# Designing a minibinder against an Actinomycetes oxidoreductase family protein

Our target is an oxidoreductase family protein from Actinomycetes.

Target sequence: MAEPLLVDMAIHQFDLSRKLIGSEPVSVYCESYNPSWSWFDGNAAASAIFRFADSARFTFTGSWCAPGLETSWNSRWRASASGGTAVWDGDIPPVAELASGEALPAVVADDPEQIVGSLVEFVRAVRTGEPPQSEARSNLMSVVMVESAVRSAATGSRVQIADILEEARAEAISAETDDRILAVLRKG

Starting binder: MSRFARVYRYFDKFEFDLDNDDEEGVEEVLEEAEEFVEENDDDDDSSIYKFIFSFLLSLAKRKFKLR

Every structure and binding effect here is inferred by computation, not observed.

## Phe55Leu and Arg62Leu

We begin in the binder's third helix, where Phe55 rests against the target's Glu135, Ala136 and Asn139, and Arg62 forms a salt bridge with Glu135. Both become leucine. Predicted binding is weaker, and the starting design remains our incumbent, the best so far. The variant cannot be placed reliably; losing the ring, the charge or both could be responsible.

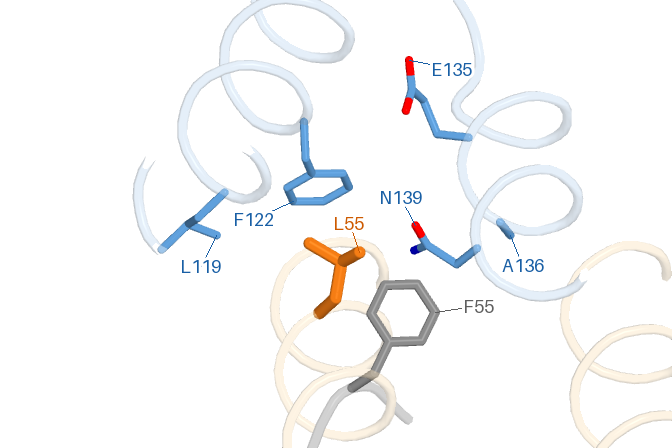
Phe55Leu near target Glu135, Ala136 and Asn139, with the old side chain gray, the new one orange and target residues blue. Here and below, any dashes link polar atoms that lie close in one sampled model; the discussion ignores those that don't recur across predictions.

## Lys13Gly

In the binder's first helix, Lys13 lies against target Ile181. With glycine here, the variant comes out behind in the prediction. Its position is uncertain, but glycine removes the side chain and tends to loosen helices, and either might hurt.

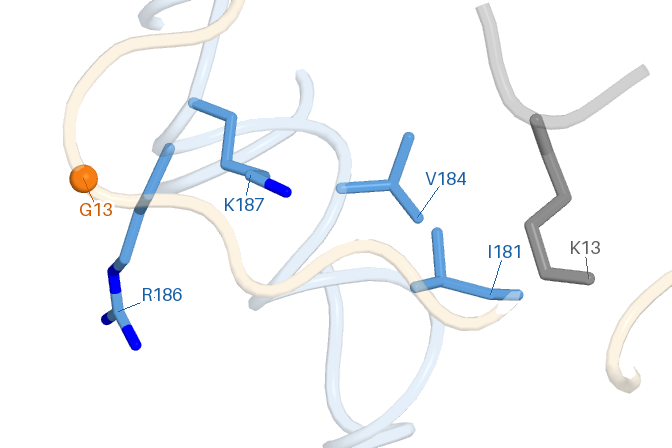
Lys13Gly, overlaid on the incumbent's pose, near target Ile181 and Val184.

## Ala5Glu, Glu15Tyr and Asp42Asn

Binder Ala5 sits against target Ala168 and Glu171, Glu15 hydrogen-bonds to target Ser134, and Asp42, in a loop, has no steady partner. Computed binding goes down, with no dependable arrangement. A new glutamate beside Glu171 could be repelled, though we cannot separate these substitutions.

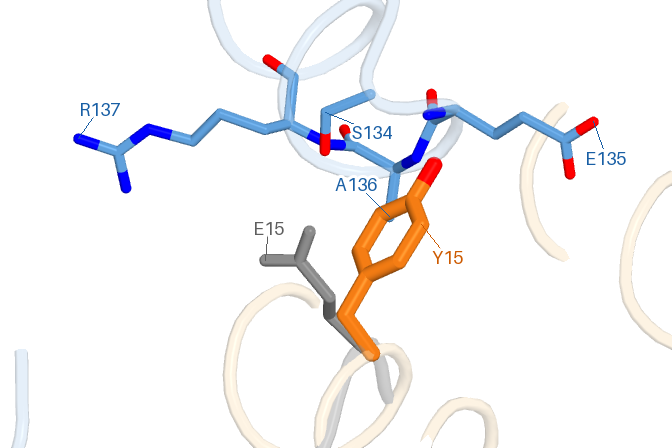
Glu15Tyr, overlaid on the incumbent's pose, near target Ser134, Ala136 and Arg137.

## Phe11Trp and Glu28Ile

Binder Phe11 meets the target's Ala136, Asn139 and Leu140, while Glu28, in the second helix, only grazes target Arg180. This pair is expected to reduce affinity. Tryptophan may be too bulky here, but without a trustworthy complex that is a guess.

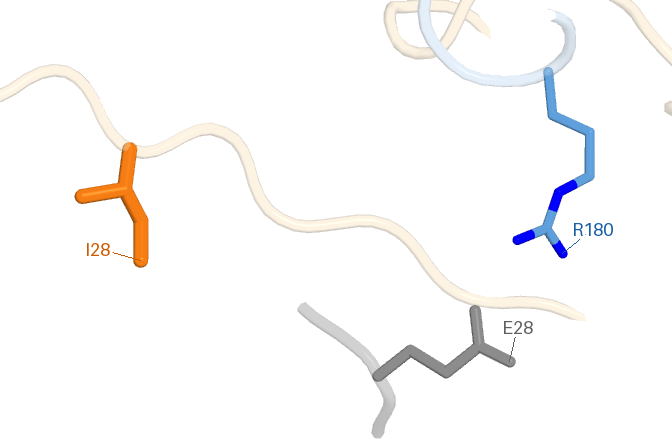
Glu28Ile, overlaid on the incumbent's pose, near target Arg180.

## Phe4Ile and Phe55Tyr

Binder Phe4 nestles among target Leu140, Val143, Val144, Glu147, Ile164 and Ala168, and Phe55 lies by Glu135, Ala136 and Asn139. The variant is inferior by the score and finds no convincing placement. Isoleucine may fill that largely greasy patch less well than a ring, although the added hydroxyl at 55 could also matter.

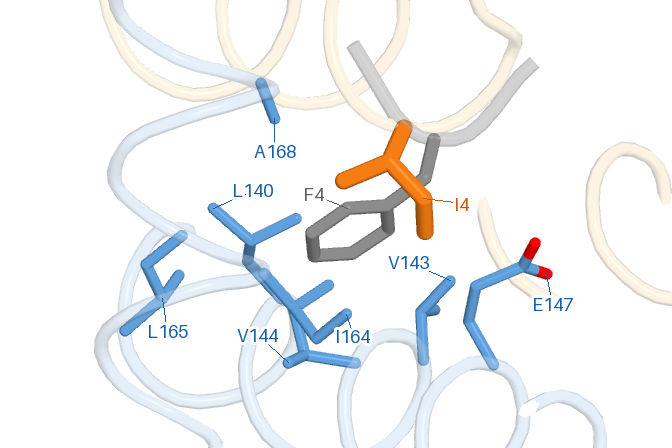
Phe4Ile among target Leu140, Val143, Val144 and Ile164.

## Arg9Asn, Asp44Tyr and Arg62His

Both binder arginines form salt bridges, Arg9 with target Glu176 and Arg62 with target Glu135. Arg9 also touches the target's Ile181, and Asp44 its Met1. The prediction puts this variant behind. Its geometry is unresolved, though giving up both charge pairs is a plausible cost.

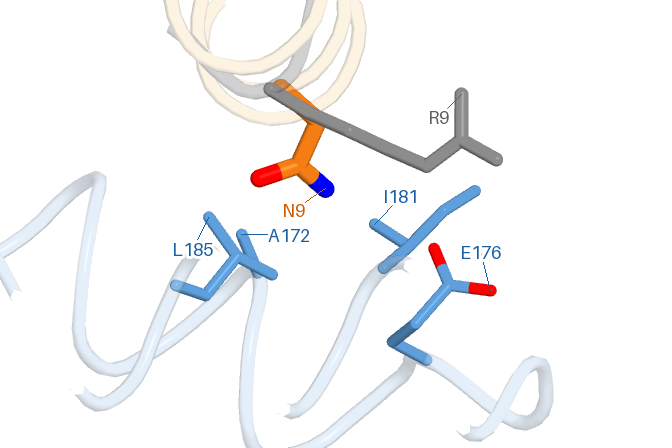
Arg9Asn, overlaid on the incumbent's pose, near target Glu176 and Ile181.

## Arg9Asn

Now take that substitution alone, replacing the binder arginine that reaches target Glu176 and Ile181. Predicted binding is weaker, so we still hold the starting design. There are no reliable contacts to inspect, but asparagine may be too short to reach Glu176.

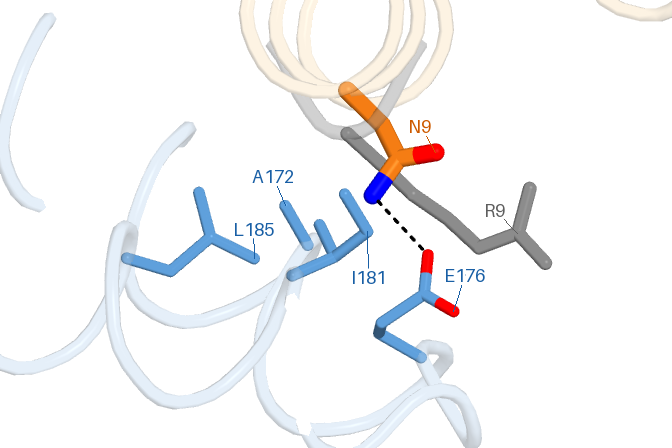
Arg9Asn near target Ala172, Glu176 and Ile181.

## Asp12His and Glu15Phe

Here two acids in the binder's first helix become rings. Asp12 touches target Leu185, and Glu15 hydrogen-bonds to target Ser134. Computed binding goes up, and this becomes the incumbent.

Binder His12 brushes the target's Leu140, Val184 and Leu185, while Phe15 lies against Ala136 and Arg137. Binder Asp19 also gains a salt bridge with Arg137. Removing charge beside nonpolar surface probably helps, but the credit belongs to the pair.

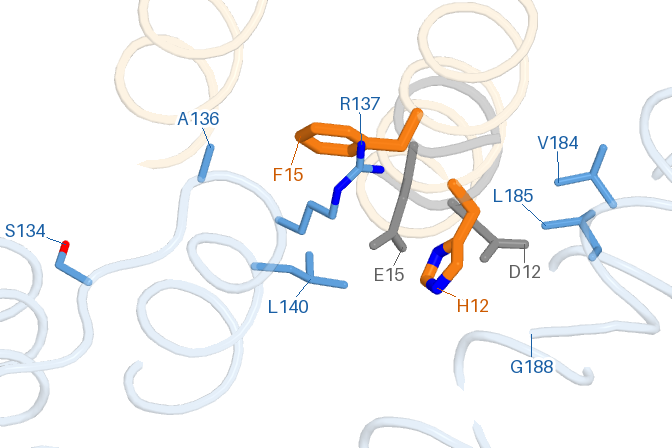
Glu15Phe and Asp12His near target Ala136, Arg137, Val184 and Leu185.

## Phe51Tyr

Back in the binder's third helix, Phe51 touches the target's Ile11 and Asp15. Tyrosine is expected to enhance affinity, and we keep it. The ring holds those contacts and adds target His12, while the hydroxyl hydrogen-bonds to Asp15. It seems to suit a spot where greasy surface meets an acid.

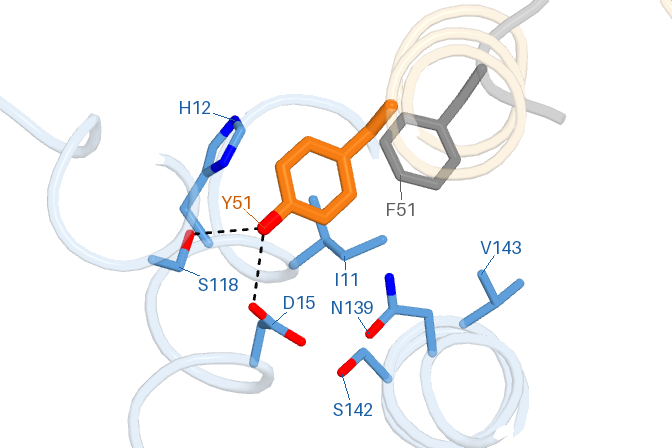
Phe51Tyr beside target Ile11, His12 and Asp15.

## Arg9Gln, Phe11Asn and Ser54Asn

Binder Arg9 contacts target Glu176 and Ile181, Phe11 now touches target Arg137 and Leu140, and Ser54 has no steady partner. All three become amides. Predicted binding is far weaker, and the incumbent stays. With no credible complex, contacts cannot tell us which substitution is responsible.

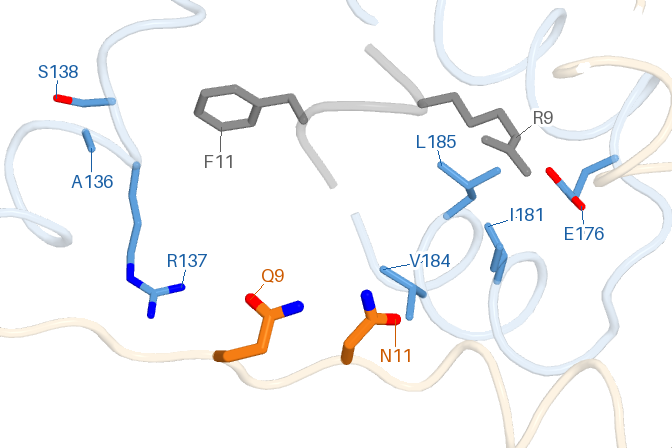
Arg9Gln and Phe11Asn, overlaid on the incumbent's pose, near target Arg137, Ser138 and Glu176.

## Asp17Tyr and Ile48Leu

Binder Asp17 makes no lasting contact, while Ile48 touches the target's Val7, Ile11 and Val146. This variant comes out ahead in the prediction, and both substitutions carry forward.

Leu48 trades target Val7 for Val143, and Tyr17 skims target Asp178, Arg180 and Ile181. Binder Tyr51 loses its hydrogen bond, so perhaps better nonpolar fit compensates; neither substitution is tested alone.

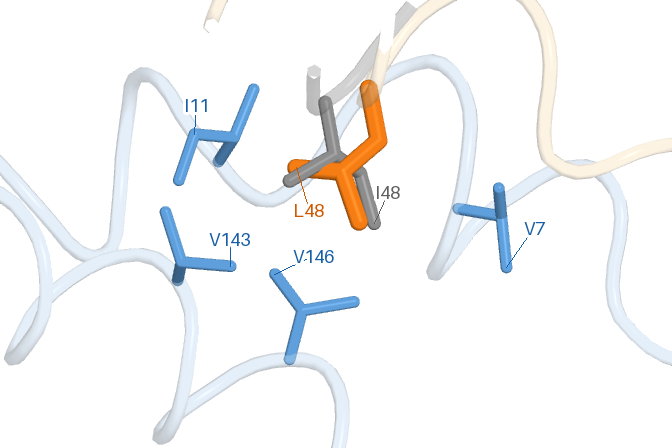
Ile48Leu among target Val7, Ile11, Val143 and Val146.

## Arg9Gln

Binder Arg9 now lies along target Ala172 and Ala175, still salt-bridged to Glu176. With glutamine, computed binding is about the same, so the incumbent stands. Gln9 touches Ala172 and hydrogen-bonds to Glu176, and binder Tyr51 regains its hydrogen bond. Apparently a neutral side chain can serve here if it is long enough.

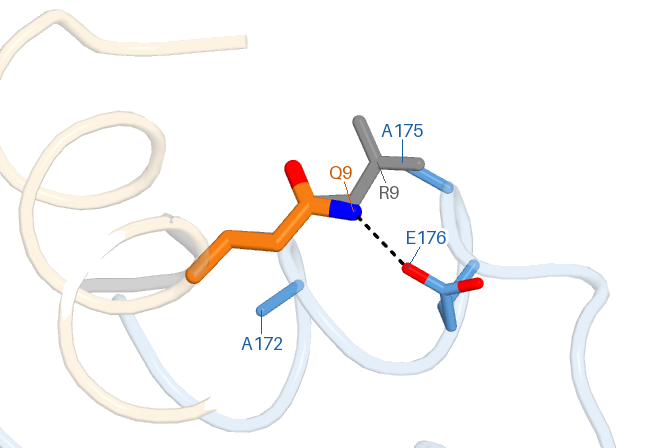
Arg9Gln near target Ala172, Ala175 and Glu176.

## Arg9Gln, Phe11Asn and Ile52Met

Binder Arg9 pairs with target Glu176, Phe11 touches target Arg137, Asn139 and Leu140, and Ile52 meets target Val143. Predicted binding is stronger, giving us a new incumbent.

Gln9 hydrogen-bonds to Glu176. Asn11 hydrogen-bonds to target Ser138 while retaining Leu140, and Met52 spans Leu140 and Val143. Methionine may cover greasy surface that the departing ring exposes. Notice that the same substitutions at 9 and 11 fared badly alongside Ser54Asn, before Tyr17 and Leu48 arrived, so their context appears to matter.

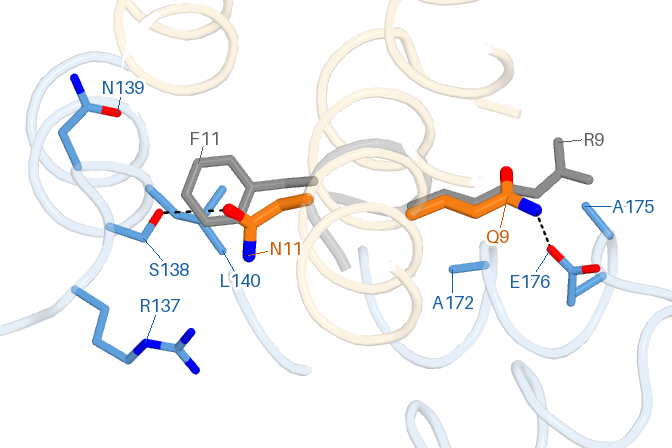
Arg9Gln and Phe11Asn near target Ser138, Leu140, Ala172 and Glu176.

## Glu35Arg

Glu35, in the binder's second helix, has no steady contact with the target. Reversing its charge leaves predicted binding essentially unchanged, and we retain glutamate. Arginine finds no partner either, which likely explains the indifference.

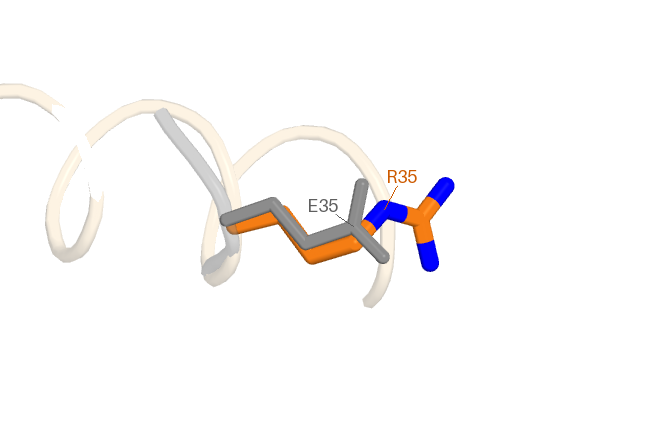
Glu35Arg, with no target residue close enough to draw.

## Ser47Val

Ser47, in the binder's third helix, hydrogen-bonds to target Asp8. Valine comes out about level in the prediction, so serine stays. Val47 rests against Asp8 instead, suggesting that the hydrogen bond is replaceable.

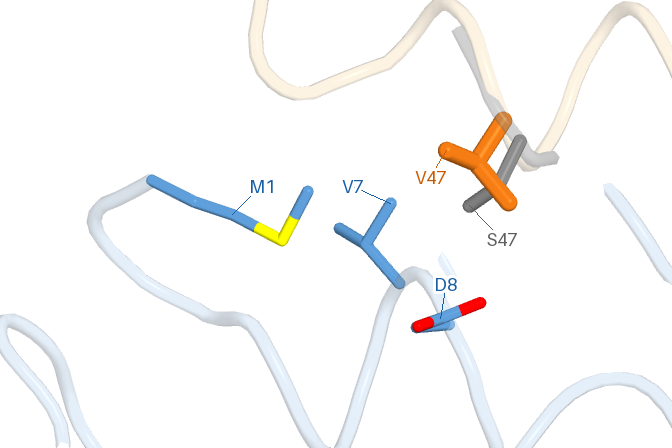
Ser47Val near target Met1, Val7 and Asp8.

## Tyr8Glu and Ser47Ala

Binder Tyr8 lies among target Leu140, Leu165, Ala168, Arg169 and Leu185, while Ser47 bonds to target Asp8. Computed binding goes down sharply, and neither substitution is kept.

Glu8 retains Ala168 and Arg169 and hydrogen-bonds to the latter's backbone, but loses the leucines. Ala47 scarcely reaches Asp8. Since position 47 tolerated valine, swapping the ring for a charge in a greasy site is the likelier cause.

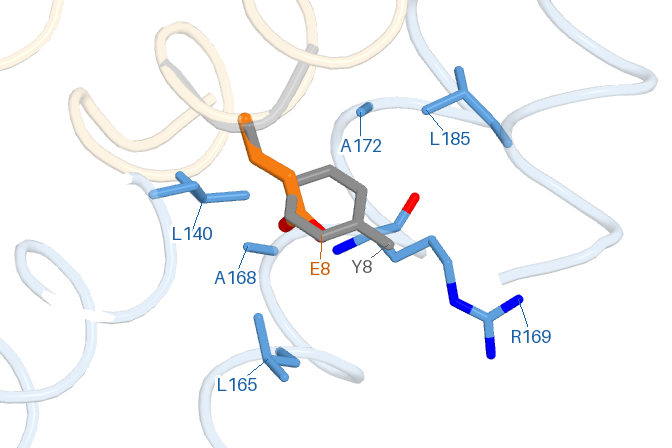
Tyr8Glu among target Leu140, Leu165, Arg169 and Leu185.

## Tyr10Leu

Tyr10 sits in the binder's first helix without a steady target partner. The variant is roughly equal by the score, and the incumbent remains. Leucine makes no lasting contact either, and a lost salt bridge between binder Lys13 and target Glu176 has little apparent effect.

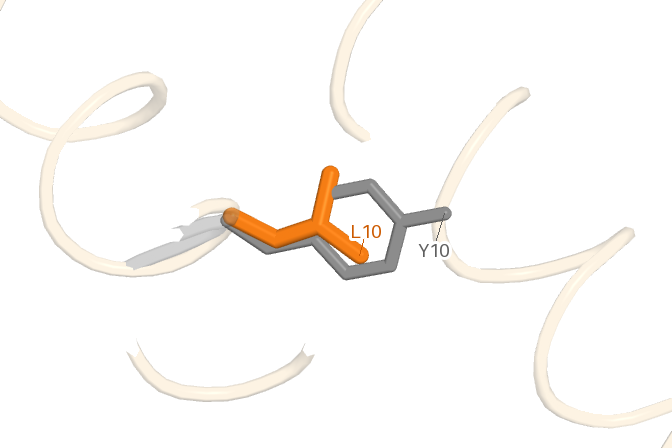
Tyr10Leu, with no target residue near enough to show.

## What this target asks of a binder

Our best design carries Arg9Gln, Phe11Asn, Asp12His, Glu15Phe, Asp17Tyr, Ile48Leu, Phe51Tyr and Ile52Met. Its predicted binding is far stronger than at the start, with a confidently modelled interface.

Final binder: MSRFARVYQYNHKFFFYLDNDDEEGVEEVLEEAEEFVEENDDDDDSSLYKYMFSFLLSLAKRKFKLR

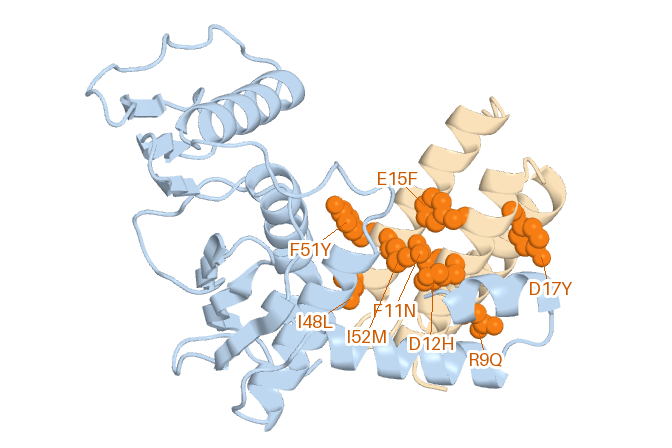
The final complex, target pale blue and binder pale orange, with side chains that differ from the start as orange spheres.

The predictions favor a nonpolar center built from the binder's first and third helices. Aromatic rings at binder positions 4 and 8 cover the target's Leu140, Val144, Ile164, Leu165 and Leu185, with small Ala5 alongside. Leu48 and Met52 cover the surface around target Val143. Histidine at 12 and phenylalanine at 15 are favored together over the original acids.

Around that center, the models favor polar groups that reach a partner: binder Tyr51 to target Asp15, glutamine or arginine at 9 to target Glu176, and, in the company of Met52, Asn11 to target Ser138.

They argue against glycine at 13 and asparagine at 9. Less certainly, because other substitutions came along, they discourage giving up the rings at 4, 8 and 55 or placing acids at 5 and 8. The swaps tried alone at 10, 35 and 47 make little predicted difference.